The target was a RelE/ParE family toxin of a type II toxin-antitoxin system from an unclassified Adlercreutzia, with this sequence, possibly a single domain: MRPREVLLLDDAIADLRDIRQHIYEVSRSRTVADKYLKRLRYGLRHLDYTAEACPRYRREDGGETPYRFTPLGHYIAFFIVEDDVVKVDRILHSRRDFGRALGGSGLGYN

The starting binder was a nanobody, numbered here sequentially along its chain: QVQLVESGGGLVQAGGSLRLSCAASRRPVQFGSMAWFRQAPGKEREFVAKIDALDGSTTYGDSVKGRFTISRDNAEYLVYLQMDSLKPEDTAVYYCAADDDYGPGDEPEDYDYWGQGTQVTVSS

Here is the predicted structure of the unmutated complex.
């Protein structure tokens, strides 16, 4: 089995930027913020082999979505698996309302 | 496999300008950081410039600040180094570097991926 390329979509990059800023504001340390993001990036790289084994995300009404998800510490990565690539769309805090947060992302939902 | 290839080096007179390019096998935004380093004969590699993948912010070494500009074109898989007001002291092999991780990125040890280098020679 060949690994898939793991690509961060624009919304996921923005999510990582926001997470880094938040950790910096709480810790007042660039080193702490960068180290935290290194752990998140490490977890995302493992999707190269594991993405198809991750659970599918379903809306609260049971409706299907194109997303699978995996926990990354206090955050959840939402991604779509394609033939040769894993497209990471969002990285959201585990306490967020995922239905609302994902409704308008790259797939046209609100 | 990550590949980085520098181009645009050459001979230029003091006070002149030169633009280096780094072609990458990924769009620059997909790395954690990308940077330029340089090495003059008999010296250690010196940090020149870095661009942050998340916010596009730039950092420069003290000796080039105000004269050099790093930029990127994610659609074309390129990172640039615009070098203005060149001095003989800028003579060096210039290297493009990249890493998967986020960090300060001003030390050679912070980078896993390197190009082969391109020679810049500034004559007086």
């Amino acid at each position: 089995m060949r690994p898939r390329e793991v690509l961060l979509l624009d919304d996921a990059i923005a999510d990582l930027r926001d997470i880094r800023q938040h950790i910096y504001e709480v810790s007042r340390s660039r080193t702490v913020a960068d180290k935290y993001l290194k752990r998140l990036r490490y977890g995302l790289r493992h999707l190269d082999y594991t993405a198809e084994a991750c659970p599918r995300y379903r809306r609260e009404d049971g409706g299907e979505t194109p997303y699978r998800f995996t926990p990354l510490g206090h955050y959840i990565a939402f991604f779509i698996v394609e033939d040769d690539v894993v497209k990471v769309d969002r990285i959201l805090h585990s306490r967020r309302d995922f239905g609302r947060a994902l409704g308008g992302s790259g797939l046209g939902y609100n | 496999q990550v590949q980085l290839v520098e181009s645009g080096g050459g001979l230029v007179q003091a006070g002149g300008s030169l633009r280096l390019s780094c072609a990458a096998s990924r769009r620059p935004v997909q790395f954690g950081s990308m940077a330029w380093f340089r090495q003059a004969p008999g010296k250690e590699r010196e940090f020149v410039a870095k661009i942050d993948a998340l916010d596009g912010s730039t950092t420069y070494g003290d000796s080039v600040k105000g004269r050099f500009t790093i930029s990127r074109d994610n659609a074309e898989y390129l990172v640039y180094l615009q070098m203005d007001s060149l001095k003989p002291e800028d003579t060096a092999v210039y290297y493009c570097a990249a890493d998967d991780d986020y960090g300060p990125g001003d030390e050679p040890e912070d980078y896993d991926y390197w190009g082969q280098g391109t020679q810049v020679t500034v004559s007086s």

The site comprised target strand residues Val6 to Leu8 and a helical surface where Ile13, Leu16 and Leu37 lay among Arg17, Arg20, Arg30, Lys38, Arg41, Arg45 and the acidic Asp10 and Asp34. The nanobody's CDR1 met the strand and Ile13, CDR2 covered Leu16, Arg17 and Arg20, and CDR3 reached from Leu37 to Arg45. All structures and effects on binding were computed, and none was measured.

## Trial 1: positions 29 and 100

Asparagine in place of Val29 in CDR1, together with glutamate in place of Asp100 in CDR3, was predicted to boost binding. Asn29 rested against target Ile13, as valine had. Whereas Asp100 only grazed target Arg41 and Arg45, the longer glutamate lay against Arg45 and formed a salt bridge and backbone hydrogen bond with Arg41. Extra reach plausibly helped, though neither substitution was tested alone. Both entered the working design.

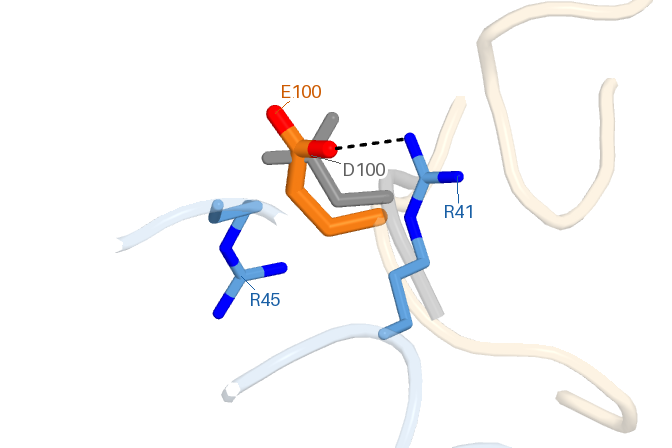
Glutamate in place of Asp100 beside Arg41 and Arg45, with the old side chain gray, the new one orange and target residues blue. Throughout, dashed lines are the polar contacts of just the one model drawn; a bond that most other predictions lack is treated as absent in the text.

## Trial 2: positions 54 and 112

With tyrosine in place of Leu54 in CDR2 and alanine in place of Asp112 in CDR3, the nanobody was predicted to bind far worse. Tyrosine kept leucine's contacts with target Leu16, Arg17 and Arg20, reached Leu37 and hydrogen-bonded to Arg41, but lost the backbone hydrogen bond to Arg17. Position 112 had no lasting target contact either way, making tyrosine the likelier cause.

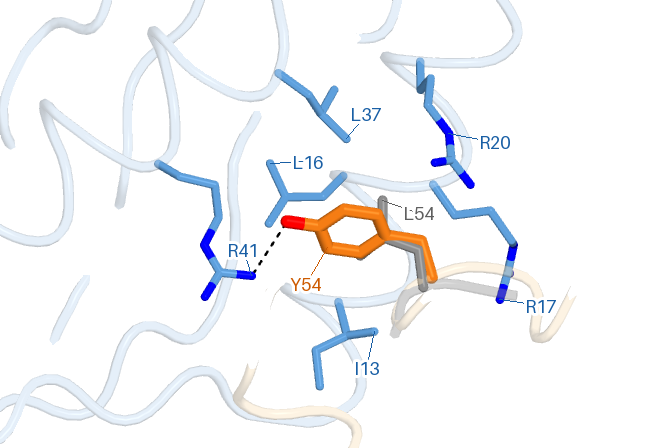
Tyrosine in place of Leu54, with target Leu16, Arg17, Arg20, Leu37 and Arg41.

## Trial 3: position 100

Tyrosine in place of Glu100 was expected to hurt. It preserved the backbone hydrogen bond to target Arg41 and the contact with Arg45, but a neutral ring could not retain the Arg41 salt bridge. The neighboring binder Asp101 also lost its bridge to target Lys38.

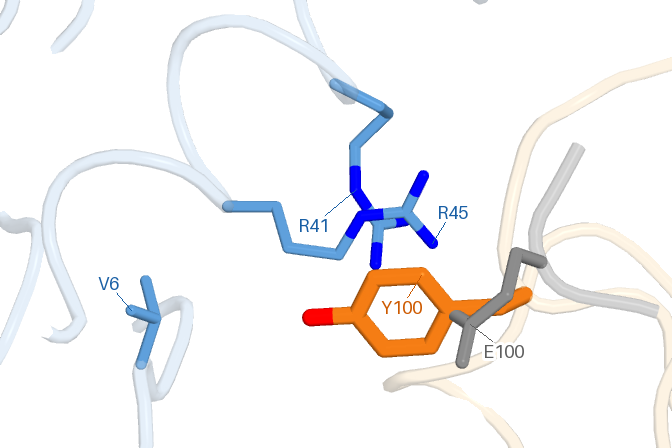
Tyrosine in place of Glu100, with target Arg41 and Arg45.

## Trial 4: position 30

The calculation strongly disfavored phenylalanine in place of Gln30 in CDR1. Glutamine had nestled against target Leu7 and Leu8, hydrogen-bonding to the Leu8 backbone and, through its own backbone, to Arg41. The variant could not be placed reliably, perhaps because a bulky, nonpolar ring cannot pair with the strand as an amide does.

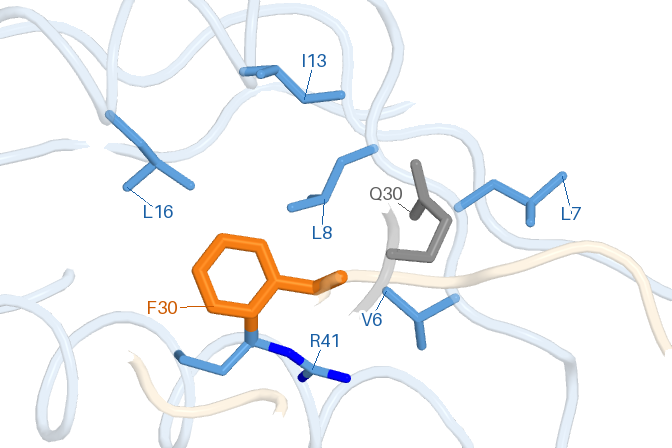
Phenylalanine in place of Gln30, with target Leu7, Leu8 and Arg41.

## Trial 5: position 103

Aspartate in place of Gly103 in CDR3 was predicted to diminish binding. Both residues merely brushed target Asp34, so the contacts offered no explanation, although repulsion between the two acids or the loss of glycine's flexibility may have contributed.

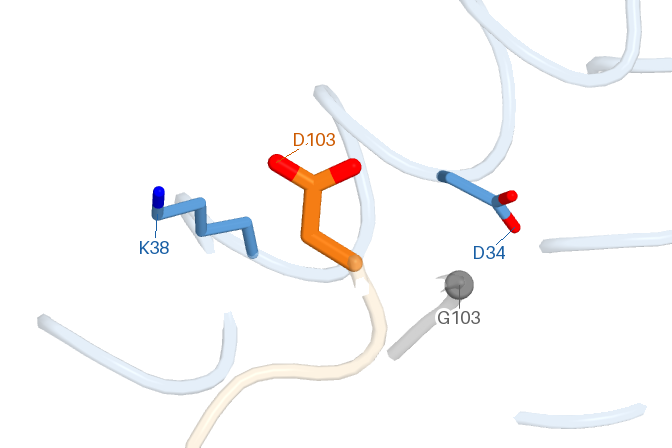
Aspartate in place of Gly103, with target Asp34 and Lys38.

## Trial 6: position 100

Glutamine in place of Glu100 gave what was expected to be a weaker binder. It still touched target Arg45 but lost both bonds to Arg41, and binder Asp101 again lost its bridge to target Lys38. Since glutamine is nearly the size of glutamate, negative charge appeared to matter here. The working design kept Glu100.

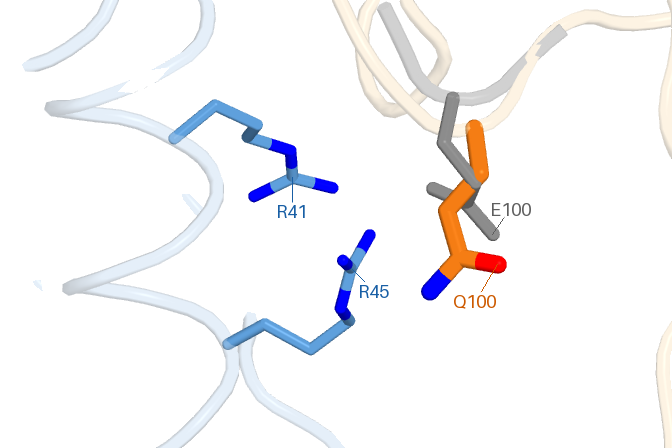
Glutamine in place of Glu100, with target Arg41 and Arg45.

## Trial 7: position 32

Glutamate in place of Gly32 in CDR1 was expected to hurt considerably. Like glycine, it scarcely met target Arg41, and binder Glu100 lost both its bonds to that arginine. Binder Tyr102 gained a contact with target Lys38. The added side chain may have disturbed the loops without finding a partner of its own.

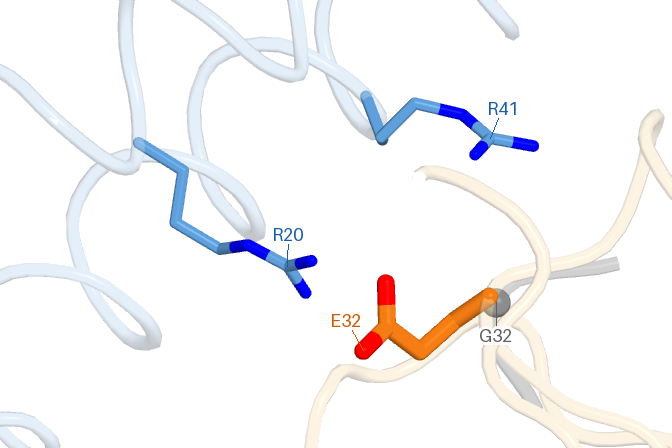
Glutamate in place of Gly32, with target Arg20 and Arg41.

## Trial 8: position 54

Isoleucine in place of Leu54 was predicted to diminish binding sharply. It held on to target Leu16 and Arg17, including the backbone hydrogen bond, but no longer reached Arg20. Binder Glu100 and Asp101 also lost their bonds to target Arg41 and Lys38, respectively. Because the two residues are isomers, shape seemed to count as well as hydrophobicity.

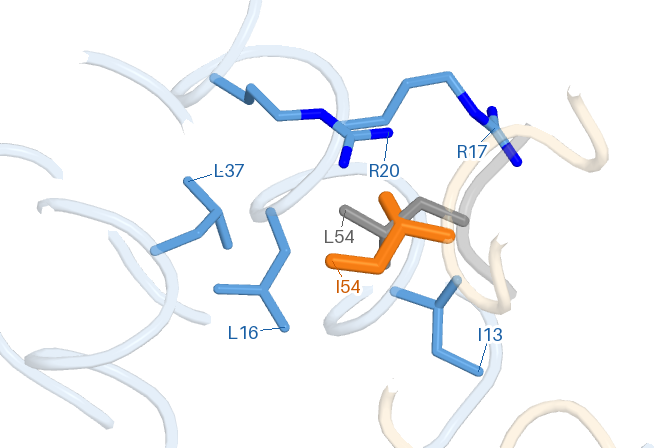
Isoleucine in place of Leu54, with target Leu16, Arg17 and Arg20.

## Trial 9: positions 53 and 54

A variant with glycine in place of Ala53 and tyrosine in place of Leu54, both in CDR2, was predicted to bind worse. Gly53 came just within reach of target Ile13. Tyrosine again extended to target Leu37 and Arg41 and gave up the backbone hydrogen bond to Arg17. Binder Glu100 and Asp101 each lost a salt bridge, and Asp101 replaced binder Tyr102 against target Arg41, suggesting that the ring intruded on CDR3.

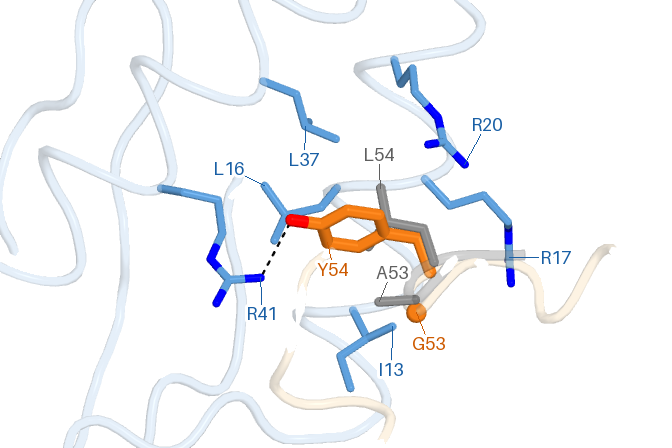
Glycine in place of Ala53 and tyrosine in place of Leu54, with target Ile13, Arg17, Leu37 and Arg41.

## Trial 10: position 102

Glutamate in place of Tyr102 in CDR3 was favored by the calculation. It maintained tyrosine's contacts with target Leu37 and Arg41, added one with Asp34, and exchanged the hydrogen bond to Arg41 for a salt bridge. Binder Arg26 no longer sat near the like-charged Arg41. These gains apparently outweighed the loss of backbone hydrogen bonds from binder Gln30 and Glu100 to that arginine. Glu102 joined the working design.

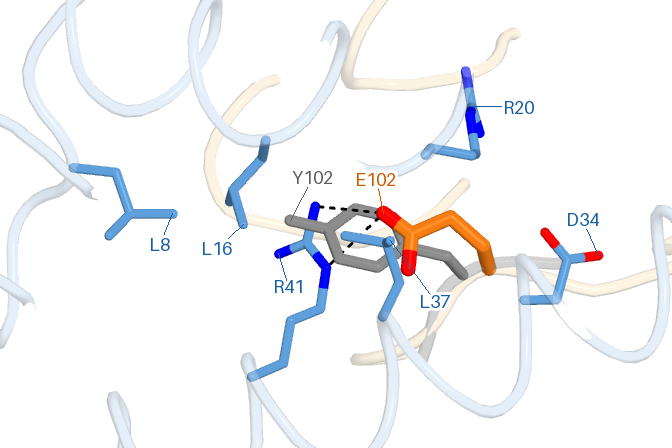
Glutamate in place of Tyr102, with target Asp34, Leu37 and Arg41.

## Trial 11: position 53

On its own, glycine in place of Ala53 was expected to help. Neither residue held a consistent target contact, but binder Leu54 now reached target Ile13 and binder Gln30 regained its backbone hydrogen bond to Arg41, while Glu100 drew away from target Arg45. Removing the methyl group may have let CDR2 settle more closely. Gly53 was carried forward.

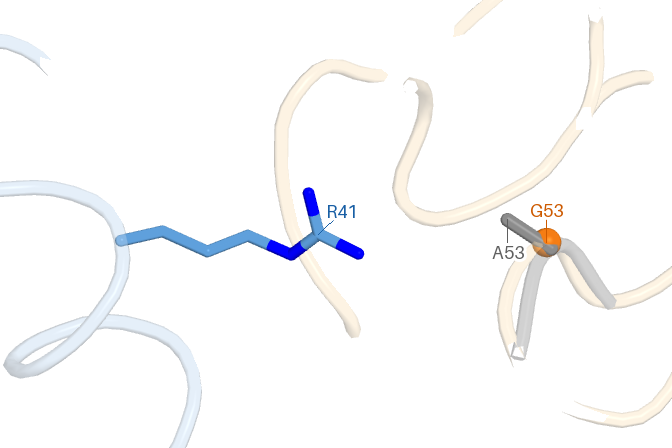
Glycine in place of Ala53, with target Arg41.

## Trial 12: position 31

Leucine in place of Phe31 in CDR1 was disfavored by the calculation. Both were marginal to target Arg41, yet binder Asp52 lost a salt bridge to target Arg30, and binder Leu54 and Glu102 lost touch with target Ile13 and Asp34, respectively. The larger ring probably supported the surrounding loops.

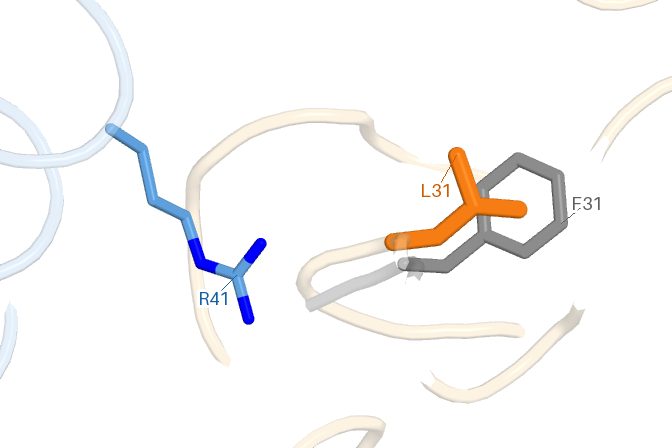
Leucine in place of Phe31, with target Arg41.

## Trial 13: position 54

Tyrosine in place of Leu54, now the only substitution, was predicted to bind far worse. It again reached target Leu37 and Arg41, giving up the Ile13 contact and the backbone hydrogen bond to Arg17. Binder Glu102 left Leu37 and Arg41 for a salt bridge with target Arg20, while Glu100 regained some contacts. As in trial 9, the ring appeared to compete with CDR3 for space.

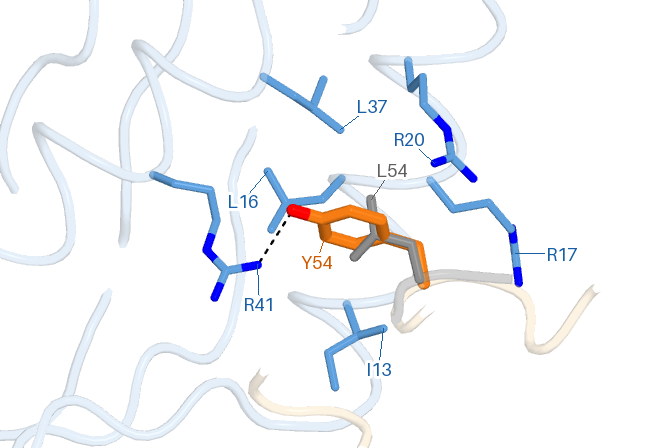
Tyrosine in place of Leu54, with target Ile13, Arg17, Arg20, Leu37 and Arg41.

## Trial 14: position 29

Isoleucine in place of Asn29 was expected to make a much weaker binder. Asparagine had lain against target Ile13, seemingly a good partner for a hydrophobic residue, but no dependable binding arrangement emerged. The reason remained unclear, especially as the similarly branched valine had made that contact in the starting design.

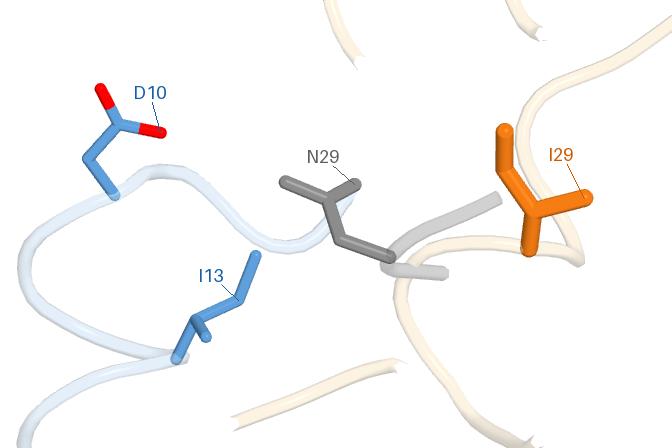
Isoleucine in place of Asn29, laid onto the earlier design's pose, with target Asp10 and Ile13.

## Trial 15: position 32

Aspartate in place of Gly32 was strongly disfavored by the calculation. It was as peripheral to target Arg41 as glycine, while binder Asp52, Leu54 and Glu102 lost contacts with target Arg30, Ile13 and Arg41, respectively. Together with trial 7, this suggested that the position had little room for a side chain, or at least an acidic one.

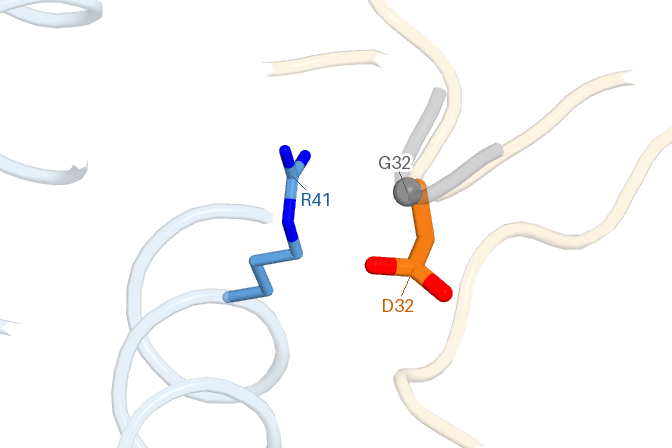
Aspartate in place of Gly32, with target Arg41.

## Trial 16: positions 30 and 100

Alanine in place of both Gln30 and Glu100 was predicted to diminish binding greatly. The variant's position on the target was uncertain. Glu100 by then only skimmed target Arg41 and Arg45, whereas Gln30 held Leu7 and Leu8. Losing the glutamine was thus the likelier cause, though the two effects could not be separated.

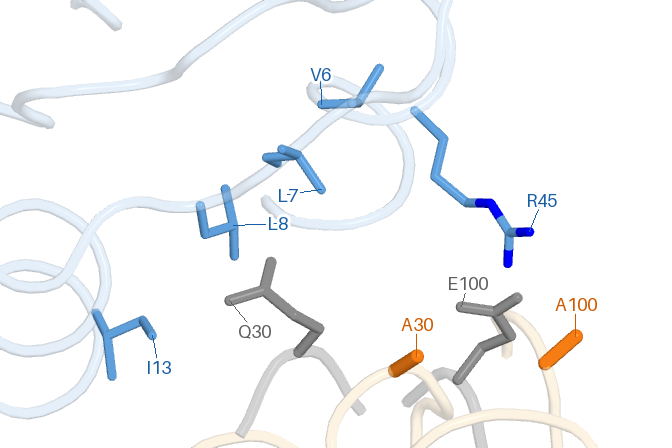
Alanine in place of Gln30 and Glu100, with target Leu7, Leu8 and Arg45.

## Trial 17: position 102

With threonine in place of Glu102, the nanobody was expected to be a far weaker binder. Short and uncharged, threonine lost the contacts with target Leu37 and Arg41, salt bridge included, and only grazed Arg20 and Asp34. Binder Leu54 also left target Ile13. Renewed contacts from binder Glu100 to target Arg41 and Arg45 evidently did not compensate.

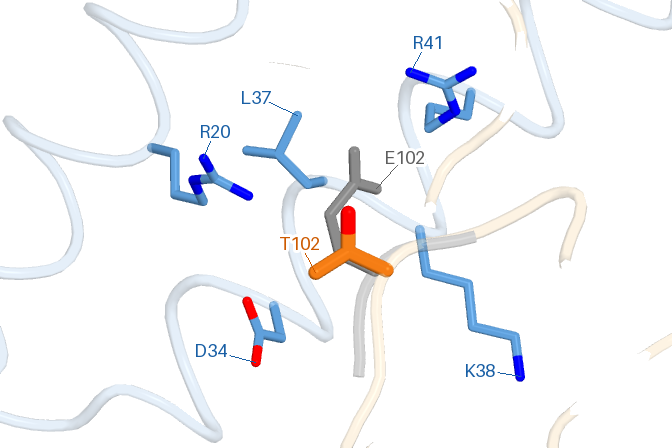
Threonine in place of Glu102, with target Arg20, Asp34, Leu37 and Arg41.

## The resulting design

The best design was that of trial 11, carrying Asn29, Gly53, Glu100 and Glu102. It was predicted to bind far better than the starting nanobody, with a confidently modelled interface.

Its sequence was: QVQLVESGGGLVQAGGSLRLSCAASRRPNQFGSMAWFRQAPGKEREFVAKIDGLDGSTTYGDSVKGRFTISRDNAEYLVYLQMDSLKPEDTAVYYCAADEDEGPGDEPEDYDYWGQGTQVTVSS

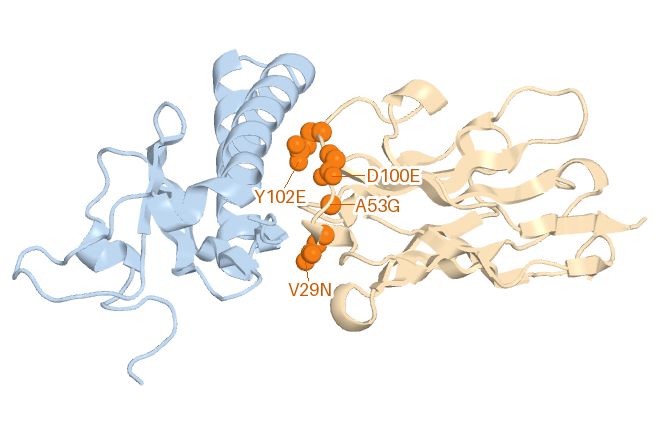
The final complex, with the target pale blue, the binder pale orange and side chains that differ from the start as orange spheres.

Against this basic surface, the predictions favored acidic side chains placed to reach a partner. Binder Glu102 paired with target Arg41 while lying against Leu37. Binder Asp52 bridged to target Arg20 and Arg30, Asp55 to Arg20, and Asp101 to Arg45, though these three aspartates were never varied. Glutamate was preferred to neutral residues at position 100, even if its contacts later faded. The other anchors were binder Leu54, fitted among target Ile13, Leu16, Arg17 and Arg20, and binder Gln30, hydrogen-bonded to the target strand, with Asn29 beside target Ile13. Behind them, the calculation favored glycine at binder positions 32, 53 and 103 and phenylalanine at 31.

The predictions argued against tyrosine or isoleucine at binder position 54, isoleucine at 29, replacing the amide at 30, and a short, neutral residue at 102. They also disfavored acids at 32 and 103, where the added charge found no salt bridge.